User: The target is a DUF4352 domain-containing protein from Halobacteria, possibly just one domain of it: MGDPGTSGTSDGTSGTSDGTSGTSDGTSGTSDGTSGDNNVRTHQMGESFTVGDEGQSIEYNVQDAYSTSYISGPIERQEADGQYIILTLSMENVGDESVDITTNHFTMVDSQDRTFDASSEQTLWVESDPRIQVEGVSFEQLQPGITTEGAVVFQVPEGASEIQFKVEPTGPFSNADEHYVELELEQLEE

The starting binder is a nanobody: QVQLVESGGGLVRTGGSLRLSCAASGSVNIYSFYKWYRQAPGLQREWIATIYTPEWMRYASSVEGRFTGSRENEETVYLYLNNLEPEDTAVYYCEVVNLLQVARYWGQGTQVTVSS

Folding the sequences together gives this model.
């Protein structure tokens, strides 16, 4: 199968030009040091950053972050137990090997250090929600130099606060760095 | 399981029109919706349309205004291709998404060739 994760265009989302920009990683002082770990990096929405190494590197850019109590389907809607958080992001393979993309590399962490895995079910359901313009992230193989956009859905408790998006490296050999994105949630209009 | 068969492709002149069909056999229901994609030689597959219900469809900007989807029933959708251009030459694929089963199924595609 090809690359179904885009809304019909891989037209170089704003975050993919020159890709590794904010990730000119070789820079001194790039440890981010937020937790005292040399391998922890914290990013902002709209900032491009690269995850991975060894020829399997994906450049991410989190474009939007929404909260909502439901995801709309064609017939009925899915109500959250708590709240849904819907992220839209671009992903560019800036390495030289094909990379398998799934939601298994995405989690959320709240202020109480609780983690929440991406919901594959709600990530599929979001494709039918007219408020969201991109397809849900599903398994796909991203070829070198290709950019795709996708949505990822999480279900978190109503009271969860200071939620961060965590991206882990793809591939079996990339395990060192942790990348977090601070989110500015916008309530999704009805 | 679901099997999809696309049909209606062919050779057409620039400015011409075609109607593509996608027929599903197997377990589809009111929670199923259909997507159309295309892939030109040497290019990555491109999403072009989603048909949620008989009244609700969404299109990629590259084809909006020229292509129109429709849904006859739970098992059959169409894609009307109008004002075709050579760059529309591709294999067109249909996908059905079943929200209850959390599953996707693809057809084998139908070739559209637009000549100058």
């Amino acid at each position: 199968m090809g690359d179904p994760g885009t809304s019909g265009t891989s037209d170089g989302t704003s975050g993919t030009s020159d890709g590794t920009s904010g990730t000119s990683d070789g820079t001194s002082g790039t440890s981010d040091g937020t937790s005292g770990d040399n391998n922890v990096r914290t990013h902002q929405m709209g900032e491009s950053f690269t995850v991975g190494d060894e020829g399997q590197s994906i450049e991410y850019n989190v474009q939007d972050a929404y909260s909502t109590s439901y995801i709309s389907g064609p017939i009925e809607r899915q109500e959250a137990d708590g709240q849904y958080i819907i992220l839209t992001l671009s992903m560019e393979n800036v390495g030289d090997e094909s990379v398998d993309i799934t939601t298994n590399h995405f989690t959320m962490v709240d202020s109480q250090d609780r983690t929440f895995d991406a919901s594959s079910e709600q990530t599929l359901w979001v494709e039918s929600d007219p408020r969201i313009q991109v397809e849900g992230v599903s398994f796909e193989q991203l070829q070198p130099g290709i950019t795709t956009e996708g949505a990822v859905v999480f279900q978190v408790p109503e009271g969860a606060s200071e939620i961060q998006f965590k991206v882990e490296p793809t591939g079996p050999f990339s395990n060192a760095d942790e990348h977090y994105v601070e989110l500015e949630l916008e309530q999704l209009e009805e | 399981q679901v099997q999809l068969v696309e049909s209606g492709g062919g050779l057409v002149r620039t400015g011409g029109s075609l109607r593509l069909s996608c027929a599903a056999s197997g377990s589809v229901n009111i929670y199923s919706f259909y997507k159309w994609y295309r892939q030109a030689p040497g290019l990555q597959r491109e999403w072009i349309a989603t048909i949620y219900t008989p009244e609700w469809m969404r299109y990629a900007s590259s084809v909006e205004g020229r292509f129109t989807g429709s849904r006859e029933n739970e098992e059959t959708v169409y894609l009307y291709l109008n004002n075709l251009e050579p760059e529309d030459t591709a294999v067109y694929y249909c996908e059905v998404v079943n929200l209850l089963q959390v599953a996707r199924y693809w057809g084998q595609g139908t070739q559209v060739t637009v000549s100058s």

Where does it sit?

Reply: It lies against a helical stretch of the target containing Glu121, Leu124, Trp125, Glu127 and Ser128, and reaches the loops carrying Pro74 to Glu76 and Asp129 to Glu135. All three of the nanobody's CDR loops take part, along with some framework residues. Numbering is sequential along each chain and follows no antibody scheme.

Every structure and binding effect here is inferred by computation, not observed. Each variant makes replacements in the incumbent, meaning the best binder so far, and is compared with it.

User: Take Tyr31Met and Phe33Tyr in CDR1, with Leu99Pro in CDR3. On the target, Tyr31 touches Glu76 and Trp125, and Phe33 touches Ser128. Leu99 rests on Pro74, Leu124 and Trp125, with a backbone hydrogen bond to the tryptophan. I claim this variant beats the incumbent. Agree or disagree?

Reply: Disagree; it is predicted to bind far worse, and no reliable pose emerges. Proline may distort CDR3 where it meets a hydrophobic patch, but the three replacements cannot be separated.

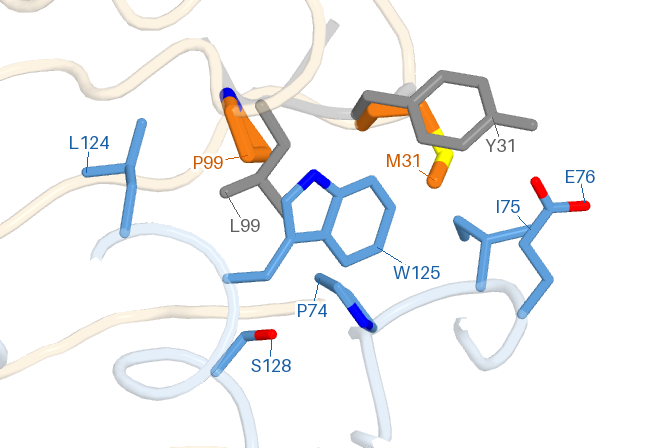
Leu99Pro and Tyr31Met overlaid on the earlier pose near target Pro74, Glu76, Leu124 and Trp125, with old side chains gray, new ones orange and target residues blue. The close-ups each come from a single predicted structure, whose polar contacts are dashed; the text goes by what most predictions agree on, which may be fewer bonds.

User: In CDR3, Leu99 covers that patch and Arg104 forms a salt bridge with target Glu127. Are Leu99Ile and Arg104Lys bad news for binding?

Reply: Yes, predicted binding suffers, and the placement becomes uncertain. Both replacements look conservative, but isoleucine branches nearer the backbone, and lysine lacks arginine's broad hydrogen-bonding tip. Either could spoil the fit.

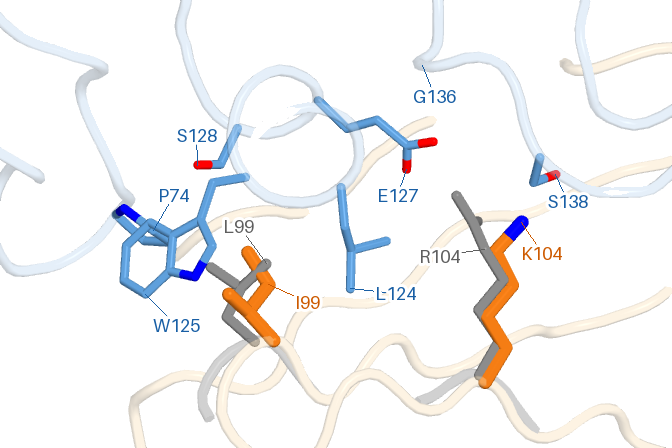
Arg104Lys and Leu99Ile overlaid on the earlier pose, near target Pro74, Leu124, Trp125 and Glu127.

User: Ile30 in CDR1 touches target Ile75, and Trp56 in CDR2 touches target Pro130. Would Ile30Pro with Trp56Phe bind weaker or stronger?

Reply: Probably neither; the predictions are roughly equal, so the incumbent stays. The pose shifts, yet each new side chain keeps its predecessor's partner. These contacts seem to tolerate other nonpolar shapes.

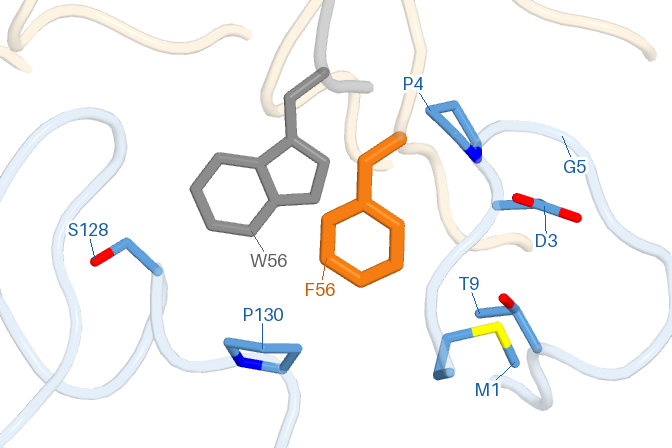
Trp56Phe beside target Ser128 and Pro130.

User: Tyr31 lies against target Glu76 and Trp125, while Arg58 in CDR2 hydrogen-bonds to the target backbone at Asp129 and Ile132. Is Tyr31Leu with Arg58Ala a favourable change?

Reply: No, it is predicted to be unfavourable, with no dependable pose. Alanine cannot make arginine's side-chain hydrogen bonds, which is a plausible cause, though the leucine may contribute.

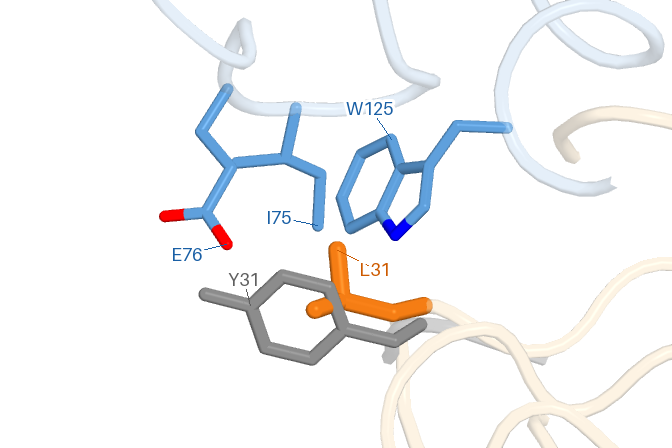
Tyr31Leu beside target Ile75, Glu76 and Trp125.

User: Consider Tyr31Thr, Phe33Tyr and Tyr52Glu. Tyr31 meets target Glu76 and Trp125, while Phe33 and CDR2's Tyr52 both touch target Ser128. Tyr52 also hydrogen-bonds to the target backbone at Glu127. Pick the word: stronger or weaker?

Reply: Much weaker, as modelled, and the binder finds no convincing position. A glutamate near target Glu127 could be repelled, although the CDR1 replacements might matter as much.

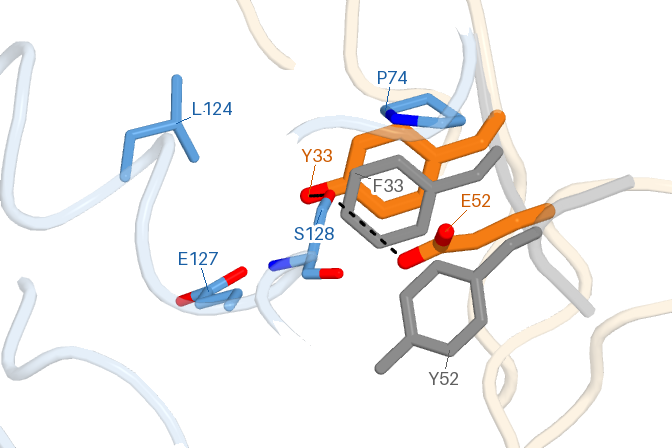
Tyr52Glu and Phe33Tyr near target Pro74, Leu124, Glu127 and Ser128.

User: Phe33 contacts target Ser128, and Arg104 pairs with target Glu127. My claim is that Phe33Ser with Arg104His makes a better binder. Do you agree?

Reply: I disagree; computed binding is far worse, without a trustworthy pose. Serine gives up the ring's packing surface, and histidine is shorter than arginine and mostly uncharged. Both could loosen the hold on the helix.

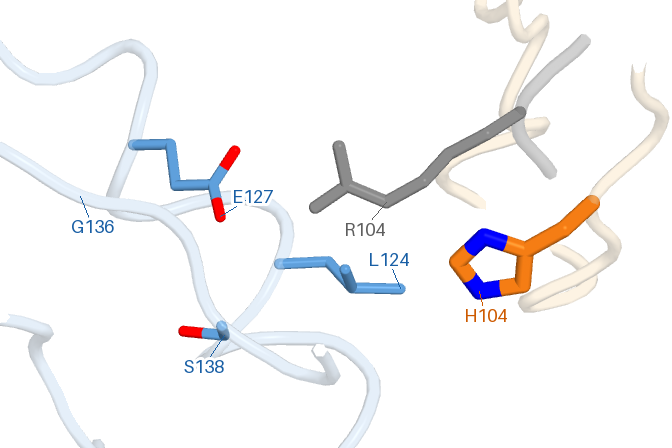
Arg104His near target Leu124, Glu127 and Ser138.

User: Lys35 in CDR1 forms salt bridges with target Glu127 and Glu135, and Arg58 bonds to the target's loop backbone. Do Lys35His and Arg58Gln spell trouble?

Reply: Yes, predicted binding falls steeply, and no pose is well supported. The variant gives up positive charge at both positions, which probably suits this acidic surface poorly.

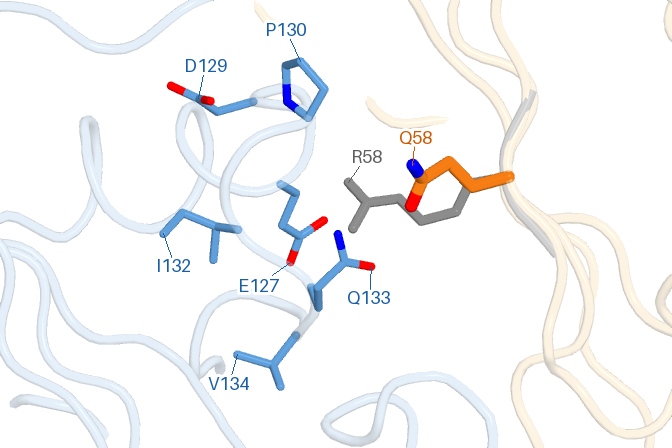
Arg58Gln overlaid on the earlier pose, near target Glu127, Asp129, Pro130 and Ile132.

User: Phe33 sits against target Ser128, and Val97 in CDR3 against target Leu124. Would Phe33His with Val97Met weaken binding or strengthen it?

Reply: Weaken it greatly, according to the prediction, which leaves the placement unresolved. Histidine is more polar than phenylalanine, and methionine may be too long for valine's space. Every Phe33 replacement so far accompanies a large predicted loss, but none comes alone.

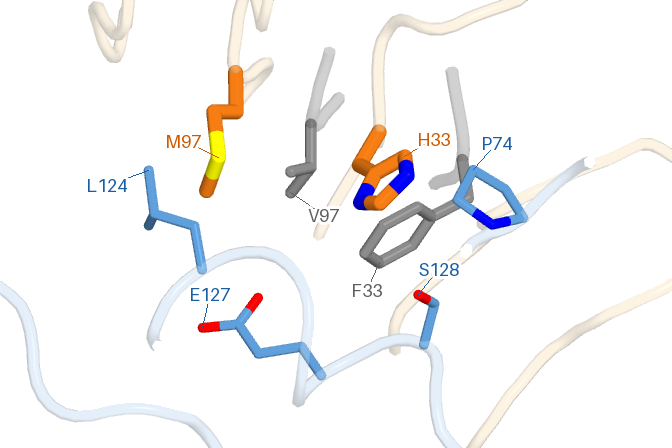
Val97Met and Phe33His near target Leu124, Glu127 and Ser128.

User: Tyr52 touches target Ser128 and hydrogen-bonds to the target backbone at Glu127. Is Tyr52Thr alone favourable?

Reply: Yes, it is predicted to be favourable, and it becomes the incumbent. Thr52 keeps the Ser128 contact but not the hydrogen bond. The pose shifts, bringing binder Phe33 against target Glu127 and binder Arg58 against target Gln133. Binder Leu99 loses its backbone bond to target Trp125, and binder Gln44 leaves target Ile146. A smaller side chain may let the surfaces settle together more comfortably.

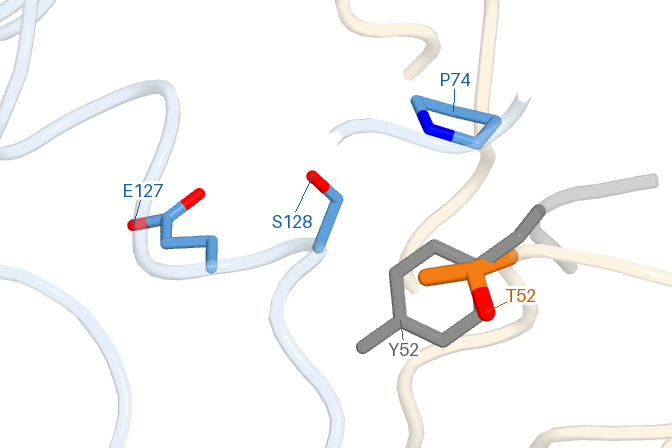
Tyr52Thr near target Pro74, Glu127 and Ser128.

User: Now Trp56Met, plus Val102His and Ala103Ile in CDR3. On the target, Trp56 touches Pro130, Val102 touches Leu124, and Ala103 only grazes Leu124. Stronger or weaker?

Reply: Weaker, in the prediction, and the pose moves. Met56 spreads across target Tyr70, Ser72, Pro130 and Arg131, His102 meets target Ser138 instead of Leu124, and Ile103 has no lasting partner. Binder Lys35 loses its salt bridges to target Glu127 and Glu135, which may outweigh the added packing.

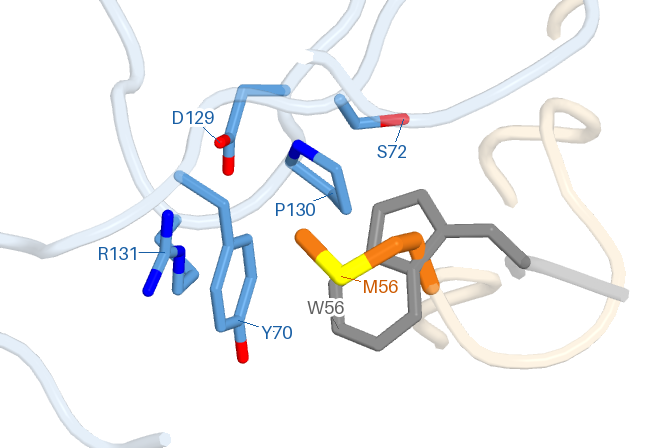
Trp56Met, with the old binder overlaid on the new pose, near target Tyr70, Ser72, Pro130 and Arg131.

User: In the incumbent, Tyr31 touches target Glu76 and Trp56 touches target Pro130. I claim Tyr31Met with Trp56Arg binds better. Agree or disagree?

Reply: Agree; it is predicted to bind far better, and both replacements are carried forward. Met31 lies across target Pro74, Ile75, Glu76 and Trp125. Arg56 keeps the Pro130 contact and adds a hydrogen bond to the target backbone at Ser128, while binder Thr52 reaches target Pro74. Broader packing and extra positive charge could both help. Tyr31Met also appears in the Leu99Pro variant, so it seems unlikely to explain that predicted loss by itself.

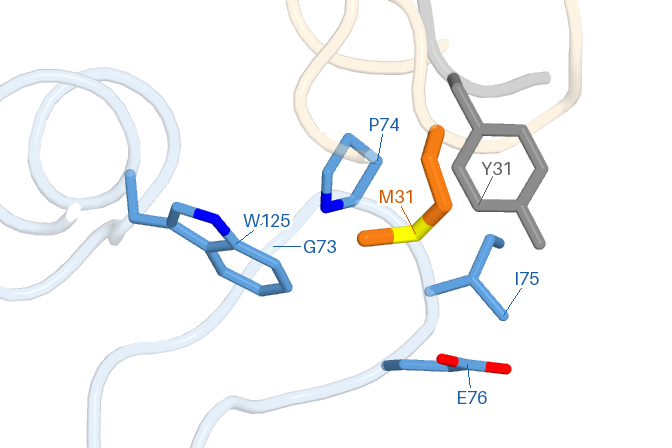
Tyr31Met near target Pro74, Ile75, Glu76 and Trp125.

User: Val102 now touches target Glu121. Is Val102Leu bad news?

Reply: No, it is neutral news in the prediction, and the incumbent keeps its valine. Leu102 touches the same glutamate, so the extra length apparently adds little.

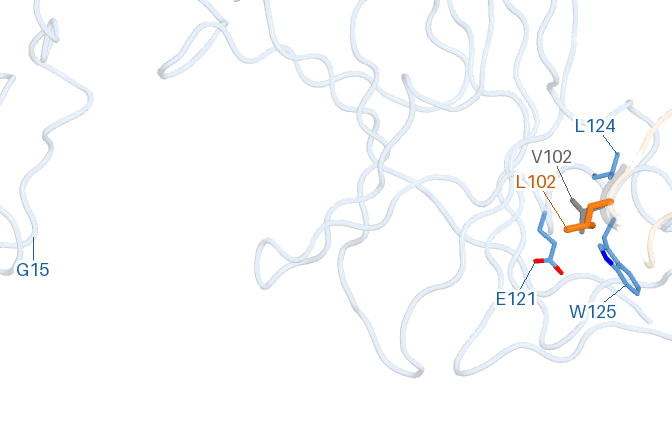
Val102Leu near target Glu121, Leu124 and Trp125.

User: Arg58 now hydrogen-bonds to the target backbone at Glu127, touches Gln133 and forms a salt bridge with Glu135. Ala103 brushes target Leu124. Would Arg58Glu with Ala103Thr bind weaker or stronger?

Reply: Weaker, the prediction suggests. Glu58 only skims target Pro130 and Gln133, while Thr103 remains marginal. Binder Gln44 and Thr50 lose hydrogen bonds to the target, and binder Glu95 comes close to the like-charged target Glu127, though Leu99 regains its backbone bond. Reversing the charge beside Glu135 is the likelier cause.

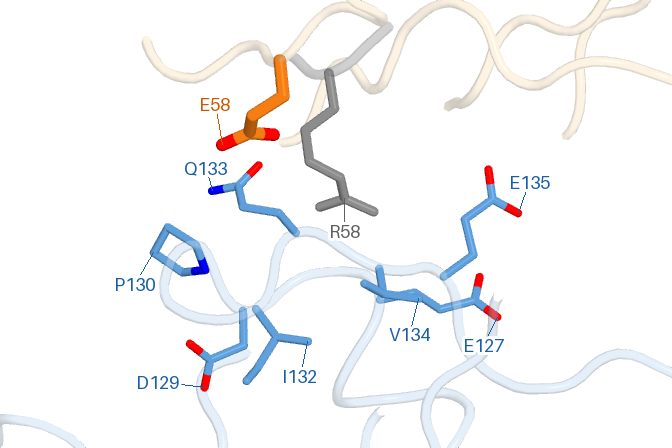
Arg58Glu near target Glu127, Pro130, Gln133 and Glu135.

User: On the target, Met31 covers Pro74 to Glu76 and Trp125, Thr52 touches Pro74 and Ser128, and Val102 touches Glu121. Are Met31Tyr, Thr52Val and Val102Leu favourable together?

Reply: Yes, predicted binding improves, making this the incumbent. Tyr31 packs against target Glu76 and Trp125 and hydrogen-bonds to the glutamate. Val52 keeps threonine's partners, and Leu102 reaches target Leu124 as well as Glu121, while binder Thr53 leaves target Pro74.

Val102Leu alone is predicted to be neutral, so the gain may come from the other replacements or the combination. That tyrosine can return also suggests Arg56 matters to the earlier gain.

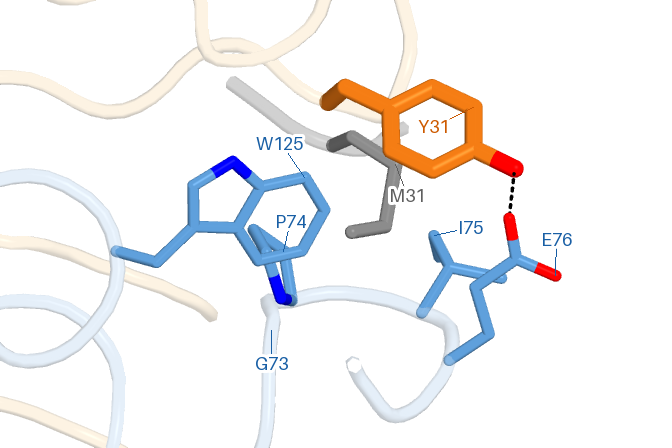
Met31Tyr near target Pro74, Ile75, Glu76 and Trp125.

User: Arg58 still engages target Glu127, Gln133 and Glu135. Pick the word for Arg58Tyr: stronger or weaker?

Reply: Far weaker, as computed. Tyr58 merely rests on target Pro130, without the salt bridge or backbone hydrogen bond. The pose shifts, and the binder's framework Gln44 trades target Glu140, Gln141 and Leu142 for Ile146. This replacement comes alone, so it is the clearest sign that arginine here anchors the arrangement.

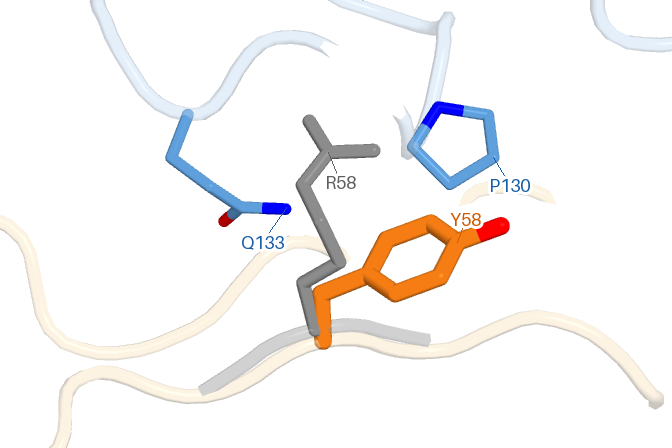
Arg58Tyr, with the old binder overlaid on the new pose, near target Pro130 and Gln133.

User: Which design is best overall?

Reply: The incumbent, carrying Tyr52Val, Trp56Arg and Val102Leu relative to the start, with position 31 back to tyrosine. It is predicted to bind far better than the starting nanobody, and its modelled interface is a confident one.

Its sequence is: QVQLVESGGGLVRTGGSLRLSCAASGSVNIYSFYKWYRQAPGLQREWIATIVTPERMRYASSVEGRFTGSRENEETVYLYLNNLEPEDTAVYYCEVVNLLQLARYWGQGTQVTVSS

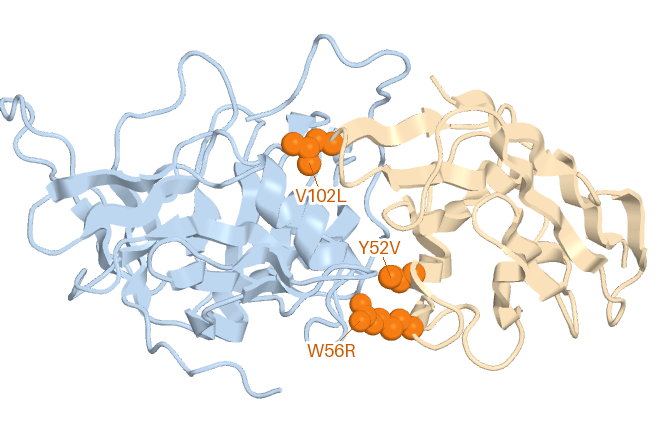
The whole final complex, with the target pale blue, the binder pale orange and side chains that differ from the start as orange spheres.

User: What does this target want from a binder?

Reply: The predictions favour long, positively charged side chains around target Glu127 and Glu135, supplied by binder Lys35, Arg58 and Arg104. Arg58 has the firmest support. Binder Arg56 adds hydrogen bonds to the target backbone at Gly73 and Ser128.

They also favour nonpolar packing on the target's Pro74, Leu124 and Trp125 patch, from binder Val97, Leu99 and valine or leucine at 102. Binder position 52 suits compact threonine or valine, 31 accepts tyrosine or methionine, and 33 is safest as phenylalanine. In the final model, binder Thr50 hydrogen-bonds to target Glu135, and Gln44 to the stretch around target Glu140.

They disfavour removing the positive charges or adding acidic residues against this surface. Replacing Phe33 or Leu99, even conservatively, also looks risky, though that evidence comes only from combined replacements.